# Reading a minibinder interface on a TraR/DksA family regulator

The target, a bacterial transcriptional regulator of the TraR/DksA family: MNTSDKKKISAIIKVQIQALNKEIAELKEFTKPIPLDASIGRVSRMDAINNKAINDAALRDKEKLLKRLERTQDRIDEKDFGRCLKCGKEIPFGRLEYMPHATRCVSCAG

The starting design, an 89-residue helical minibinder: SRAYRDLLRAFRRFERDYERVKDESPEAVERAIRRFLRDLRRLLRKHPENEDIRMQLEATRELIRENPPPSWREIGRELVAKLRAYFGQ

In silico complex, binder last:
Amino acid sequence: MNTSDKKKISAIIKVQIQALNKEIAELKEFTKPIPLDASIGRVSRMDAINNKAINDAALRDKEKLLKRLERTQDRIDEKDFGRCLKCGKEIPFGRLEYMPHATRCVSCAG
Amino acid sequence: SRAYRDLLRAFRRFERDYERVKDESPEAVERAIRRFLRDLRRLLRKHPENEDIRMQLEATRELIRENPPPSWREIGRELVAKLRAYFGQ
Repeated sequence: MNTSDKKKISAIIKVQIQALNKEIAELKEFTKPIPLDASIGRVSRMDAINNKAINDAALRDKEKLLKRLERTQDRIDEKDFGRCLKCGKEIPFGRLEYMPHATRCVSCAG
Repeated sequence: SRAYRDLLRAFRRFERDYERVKDESPEAVERAIRRFLRDLRRLLRKHPENEDIRMQLEATRELIRENPPPSWREIGRELVAKLRAYFGQ
């Protein structure tokens, strides 16, 4: 991948990381510990516990994606960046524009 | 991979539909795009964990939202170009 294309992908990664950090911060407000205040009824507390579990899963998925993007950014200057780890062929630039963290081409990823 | 082959088949069908009708009417292009969206939704139900199917569904929805009707010909042209680039065509 040439230097111009790597610069474009690096810019895309930065934008995605920024958006993802904002989403993670918002989700963390919803996953704070549920207070033990007795003013909340048993049914109300159960609904809060269920909503927290859903948000915790979403938070874990986003944090995992964030780590993948950060790792990709660390690798972008590598000579073989943008090649499929399974088959060695170049990953199409159009795929990397949408999924800069992709390490496999569409054929090998599915 | 079955998901890859299914997605590629849906792309190729849309590509053929678009090429056949691109010079007819915006409504014919709209019908081709909406068929592609239905295909993508069906494929996502079949392969719910597949990142490429999900990405194409979201990208197609975003393209429509950013270029609202009556620009169906422009949406179709851009969608085909983006799909070709995605698959390295």

The site on the target comprises R68, G94, R95 and Y98 in helices, and P92, M99, H101, V106, S107, A109 and G110 in loops. The binder meets it mainly through helix 3, where E51 and D52 form salt bridges with the target's R68 and R95, and M55 and A59 lie against its Y98. The binder's Y86 and F87 reach in from helix 4, and its S1 and Y4 from the N-terminus.

All structures and binding effects here, however believable, are computed rather than measured. Each mutant carries one replacement in the binder and is compared with the parent, the best design up to that point.

## Helices 1 and 3

The first mutant, F to A at position 11, scores level with the parent. Neither side chain at this helix 1 position keeps up a contact with the target, so removing the ring takes nothing directly from the interface. F11 stays.

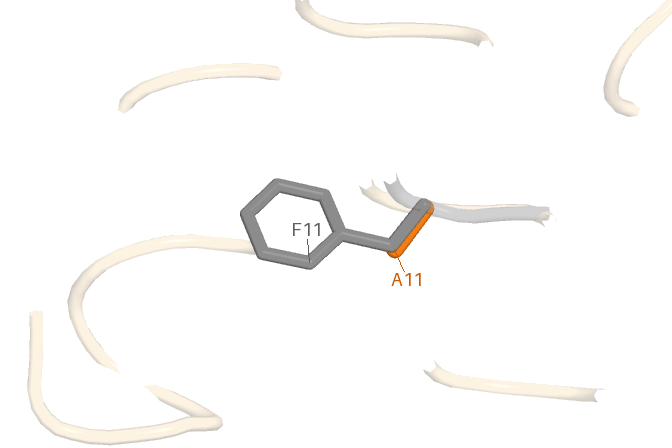
F to A at position 11, with the old side chain gray and the new one orange; target residues, blue in these close-ups, are too distant to appear here. Throughout, dashed lines are the polar contacts of just the one model drawn; the text counts only contacts that most of the models share.

With E to R at position 62, computed binding goes up. Neither residue makes a lasting contact with the target from this part of helix 3, so the contacts do not explain the gain. The charge reversal might act at a distance or within the binder itself. This mutant becomes the parent.

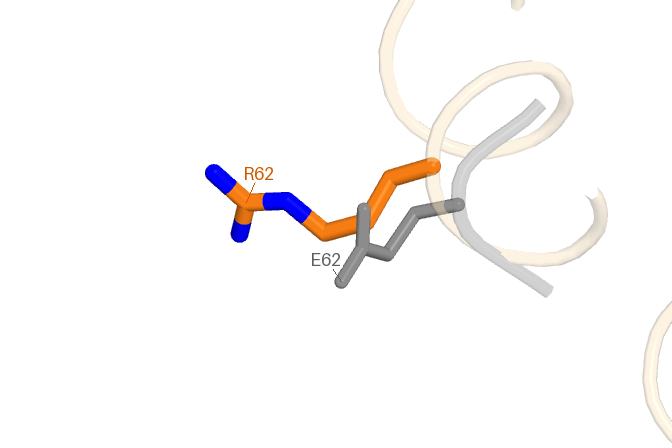
E to R at position 62, with no target residue near enough to be drawn.

Y to R at position 4 is strongly disfavored by the calculation. In the parent, this helix 1 tyrosine rests against the target's V106 and S107; with arginine, the binder can no longer be placed reliably. A flexible, charged side chain is probably a poor substitute for a flat ring over that valine. Y4 is kept.

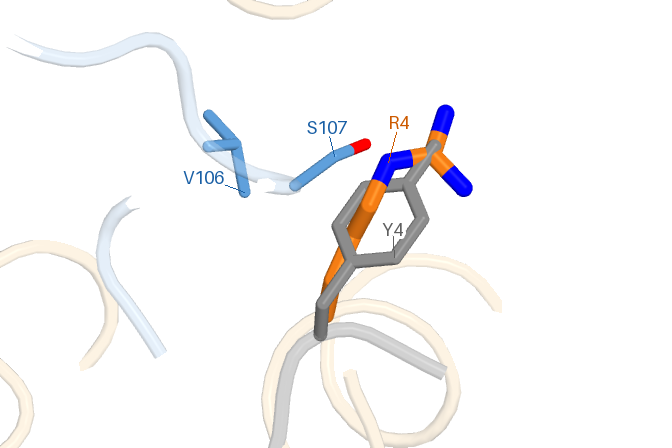
Y to R at position 4, beside the target's V106 and S107.

M to V at position 55 scores above the parent. The methionine, in helix 3, touches the target's Y98 and M99, whereas the valine in this model touches only Y98. The hydrogen bond from the binder's Y86 to the target's R95 also disappears. The lost contacts hardly account for a gain, but a compact hydrophobic group may let the helix seat more comfortably. V55 is carried forward.

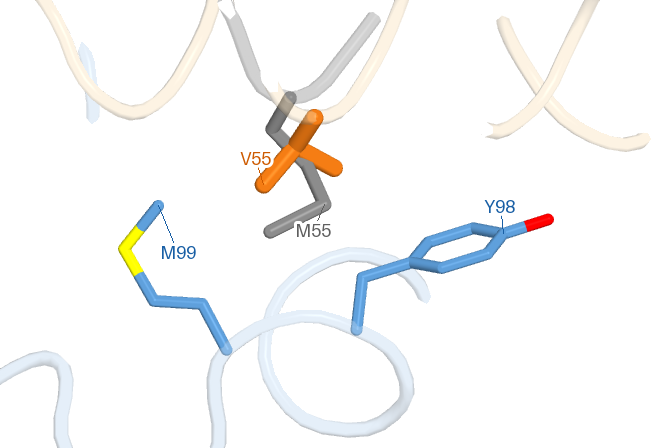
M to V at position 55, with the target's Y98 and M99.

## Helices 3 and 4 around the target's arginines

Computed binding goes down sharply with Y to I at position 86. The tyrosine, in helix 4, lies against the target's R95 and Y98, and isoleucine retains only Y98. The binder's D52 and F87 also lose touch with the target's V106. The effect thus spreads beyond the replaced residue, suggesting that tyrosine helps hold this part of the interface together. The parent is unchanged.

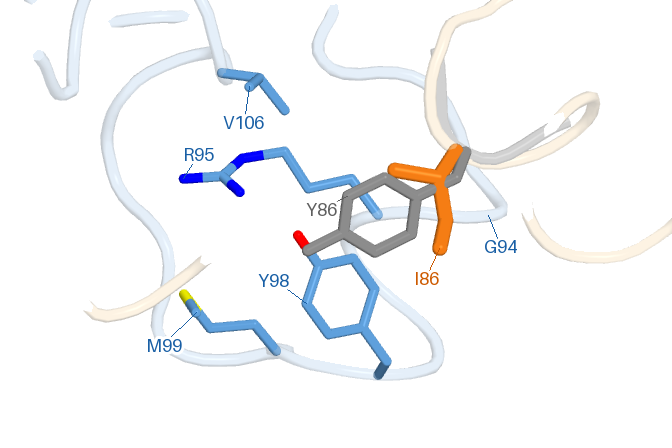
Y to I at position 86, among the target's G94, R95, Y98, M99 and V106.

E to L at position 51 scores far below the parent. Here the helix 3 glutamate forms a salt bridge with the target's R68, hydrogen-bonds to its H101 and leans on its M99. Leucine preserves the M99 contact but can make neither polar interaction. The binder's Y86 regains its bond to R95, evidently without making up the loss, and the replacement is dropped.

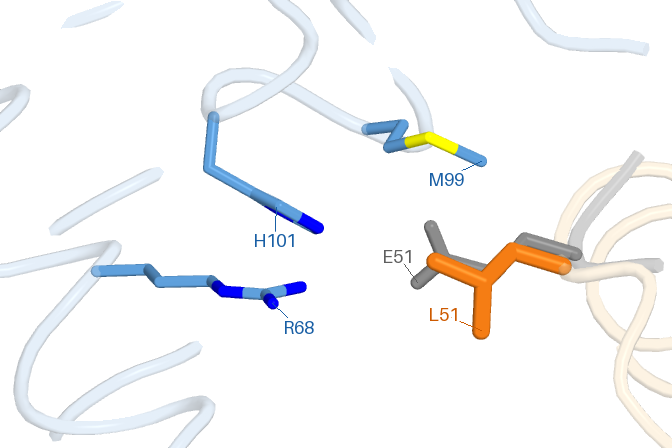
E to L at position 51, facing the target's R68, M99 and H101.

The calculation also heavily disfavors E to I at position 51. Isoleucine likewise keeps only the target's M99, although elsewhere the binder's V55 reaches M99, its A85 makes a backbone hydrogen bond with G94, and its Y86 bonds to R95. Differently shaped hydrophobic residues give the same result, which points to the missing carboxylate. E51 stays.

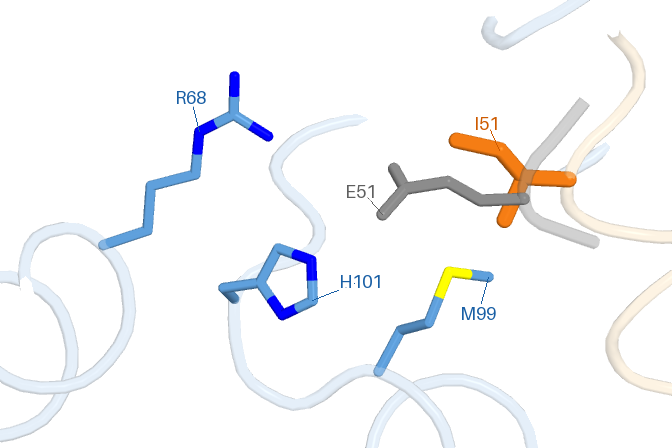
E to I at position 51, with the target's R68, M99 and H101.

For D to W at position 52, computed binding goes down steeply. This helix 3 aspartate pairs with the target's R95 and touches its V106, while the tryptophan mutant has no dependable bound arrangement. The replacement both removes a charge and adds considerable bulk, and this mutant alone cannot separate the two. It is not kept.

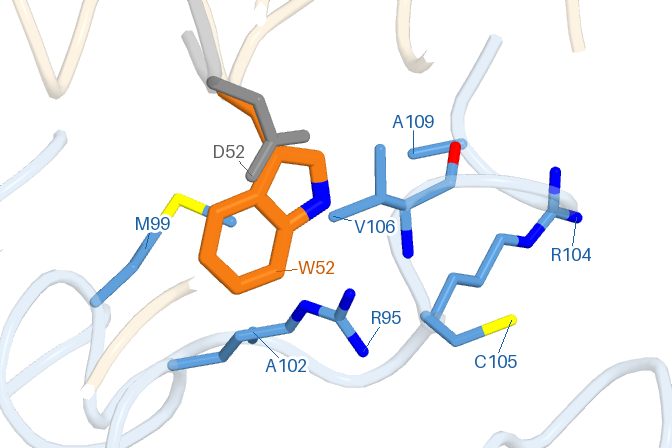
D to W at position 52, surrounded by target residues including R95, M99, V106 and A109.

A to T at position 85 scores below the parent. The alanine, in helix 4, only grazes the target's P92, G94 and R95. With threonine, a backbone-to-backbone hydrogen bond forms to G94, and the binder's V55 and Y86 pick up the M99 contact and the R95 bond, respectively. These additions do not explain a decline; one possibility is that the branched threonine suits the helix less well than alanine. A85 remains.

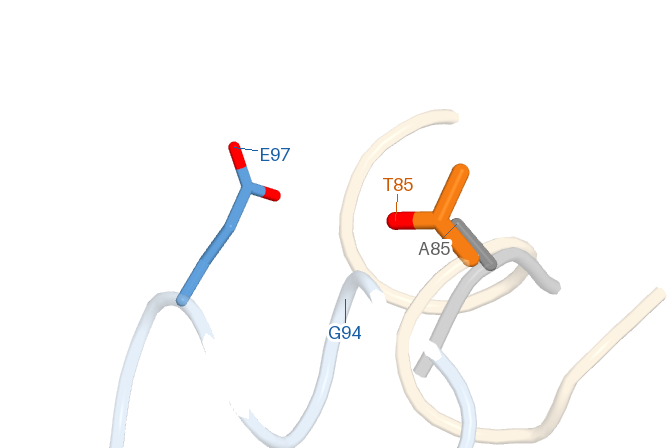
A to T at position 85, near the target's G94 and E97.

Y to F at position 86 is disfavored by a wide margin. Phenylalanine lies against the target's R95 and Y98 just as tyrosine does, and the binder's V55 and K82 gain contacts with M99 and Y98, respectively. Since isoleucine also lacks a hydroxyl, that group is the natural suspect. It bonds to R95 in several models, but not in this parent, so the contacts leave the size of the loss unexplained. Y86 is retained.

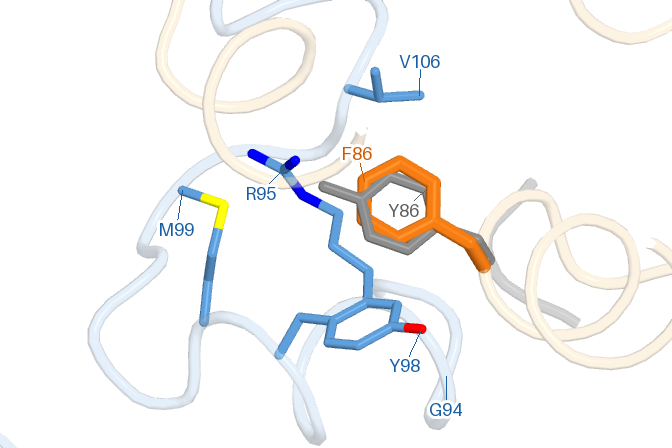
Y to F at position 86, with the target's G94, R95, Y98, M99 and V106.

## The face opposite the target's R95 and Y98

A to M at position 59 is favored by the calculation. Both residues touch the target's Y98 from helix 3, but the longer, pliable methionine can plausibly cover more of the ring. The binder's K82 also gains a hydrogen bond to Y98, so that tyrosine is now engaged by both nonpolar contact and a polar bond. This mutant is the new parent, carrying R62, V55 and M59.

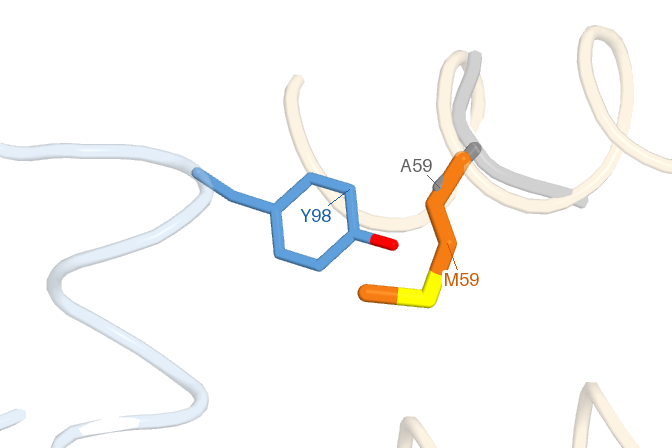
A to M at position 59, against the target's Y98.

K to R at position 82 leaves computed binding about where it was. Arginine makes the same hydrogen bond from helix 4 to the target's Y98, and the binder's Y86 adds a contact with V106. Either long, basic donor seems adequate, and the lysine stays.

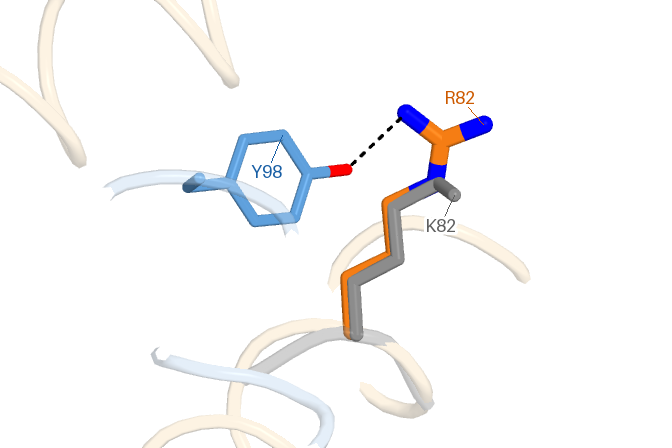
K to R at position 82, next to the target's Y98.

The mutant with D to F at position 52 scores far below the parent. Like tryptophan, phenylalanine cannot reproduce the aspartate's salt bridge to the target's R95, and no trustworthy complex emerges. It is still a large side chain, so crowding remains a possible cause. The aspartate is kept.

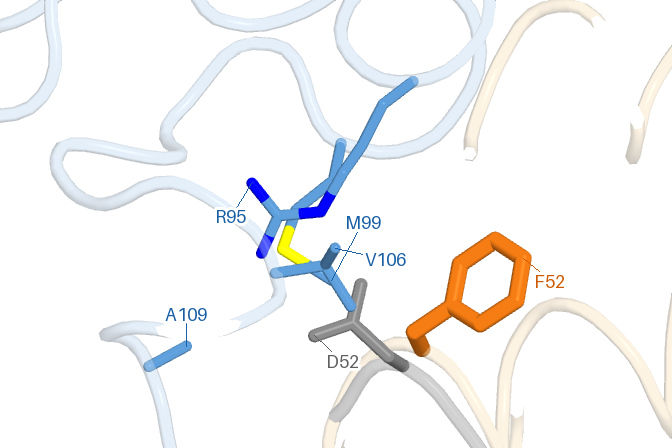
D to F at position 52, overlaid on the parent's pose with the target's R95, M99, V106 and A109.

With D to V at position 52, computed binding again goes down sharply, and the binder's placement is again uncertain. Valine is close to aspartate in size, so bulk alone cannot explain the series. All three replacements put a hydrophobic group where a carboxylate paired with the target's R95, and losing that pairing is the likeliest common cause. D52 stays.

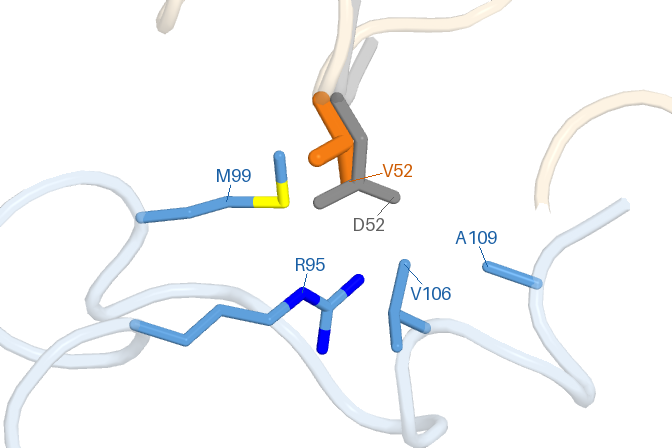
D to V at position 52, superposed on the parent's pose beside the target's R95, M99, V106 and A109.

## The target's C-terminal loop and the binder's helices 1 to 3

A to V at position 3 scores about the same as the parent. At the start of helix 1, alanine just brushes the target's G110, and valine makes fuller contact. The binder's S1 gains a hydrogen bond to the backbone of the target's S107, while its F87 loses V106. These small shifts bring no net benefit, and A3 remains.

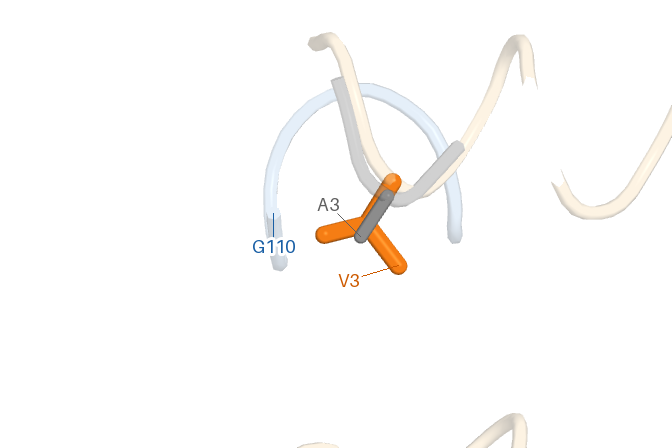
A to V at position 3, by the target's G110.

The calculation is indifferent to Y to H at position 4. Histidine sits against the target's V106 and S107 as tyrosine does, though the binder's N50 loses a hydrogen bond to the G110 backbone and its F87 loses V106. Set beside the arginine mutant, this suggests that the position needs a flat ring more than tyrosine specifically. The parent keeps Y4.

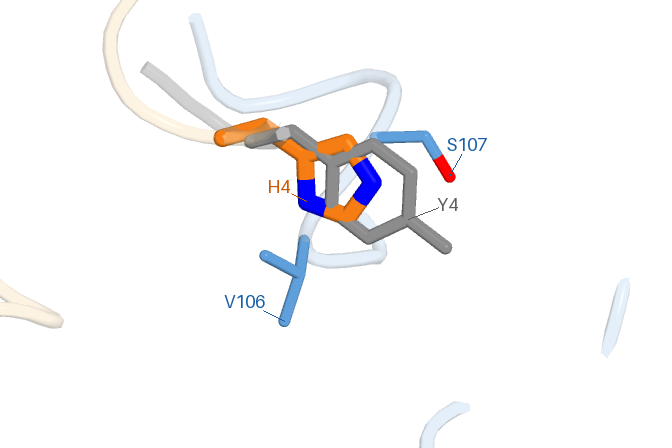
Y to H at position 4, over the target's V106 and S107.

E to R at position 27 makes no appreciable difference to computed binding. This helix 2 position has no persistent contact with the target in either form. The same replacement was favored at position 62, so that gain is unlikely to reflect a general preference for positive charge. E27 stays.

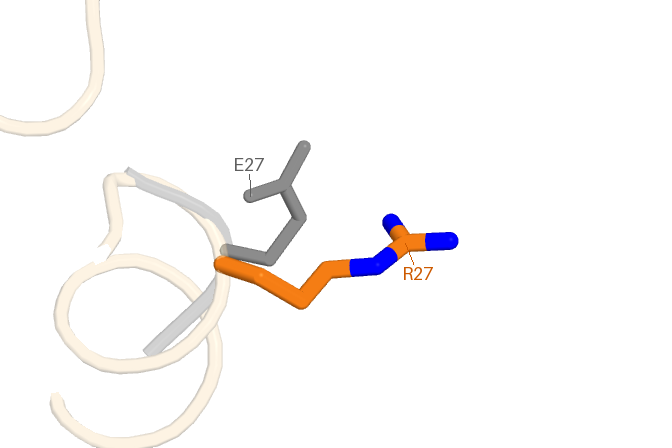
E to R at position 27, too far from the target for any of its residues to be shown.

A to S at position 3 scores on a par with the parent. Serine skims the target's G110 as lightly as alanine does, and the binder's N50 loses its bond to that residue's backbone at no evident cost. With alanine, valine and serine all comparable, this rim position appears tolerant of small residues. The replacement is not adopted.

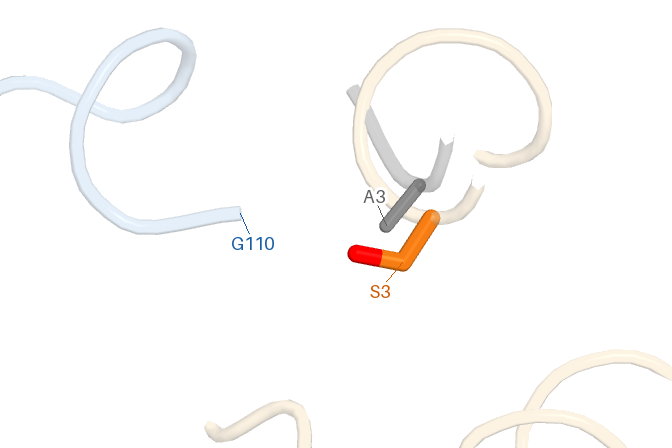
A to S at position 3, near the target's G110.

V to Y at position 55 is strongly disfavored. In this parent the valine touches the target's Y98 and M99, whereas tyrosine gives up Y98 and lies against M99 and H101. The binder's K82 gains nonpolar contact with Y98, and its Y86 adds the R95 bond and a V106 contact, without offsetting the change. The large ring probably fits poorly here, consistent with valine also scoring above methionine. V55 is retained.

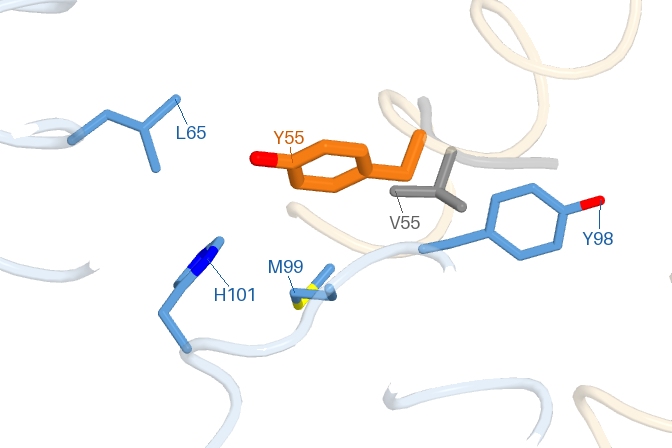
V to Y at position 55, among the target's L65, Y98, M99 and H101.

## The assembled interface

The best design combines E to R at position 62, M to V at position 55 and A to M at position 59. It scores far above the starting design, and its interface is predicted with confidence.

Its sequence: SRAYRDLLRAFRRFERDYERVKDESPEAVERAIRRFLRDLRRLLRKHPENEDIRVQLEMTRRLIRENPPPSWREIGRELVAKLRAYFGQ

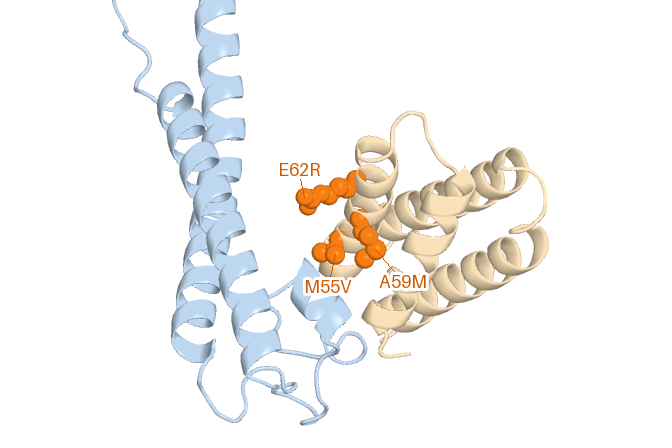
The whole final complex, with the target pale blue, the binder pale orange and the side chains that differ from the start as orange spheres.

The predictions favor a binder that meets the target's arginines with carboxylates: E51 for R68 and the nearby H101, and D52 for R95. Every hydrophobic replacement tried at these positions is heavily disfavored. The binder's Y86, lying against the target's R95 and Y98, is similarly demanding, and neither phenylalanine nor isoleucine stands in for it.

Around the target's Y98 and M99, the calculation prefers hydrophobic residues of the appropriate size: a compact valine at binder position 55 and a longer methionine at 59, with lysine or arginine at 82 to hydrogen-bond to Y98. Over the target's V106 and S107, it prefers a ring at position 4, either tyrosine or histidine. Arginine is favored over glutamate at 62 for reasons the contacts do not reveal, while positions 3, 11 and 27 tolerate the replacements tried.

The changes to avoid, by these predictions, are removing either carboxylate or the tyrosine at 86, and placing arginine at 4, a bulky ring at 55 or threonine at 85. Extra contacts are a poor guide on their own, since several mutants gain them and still score below the parent.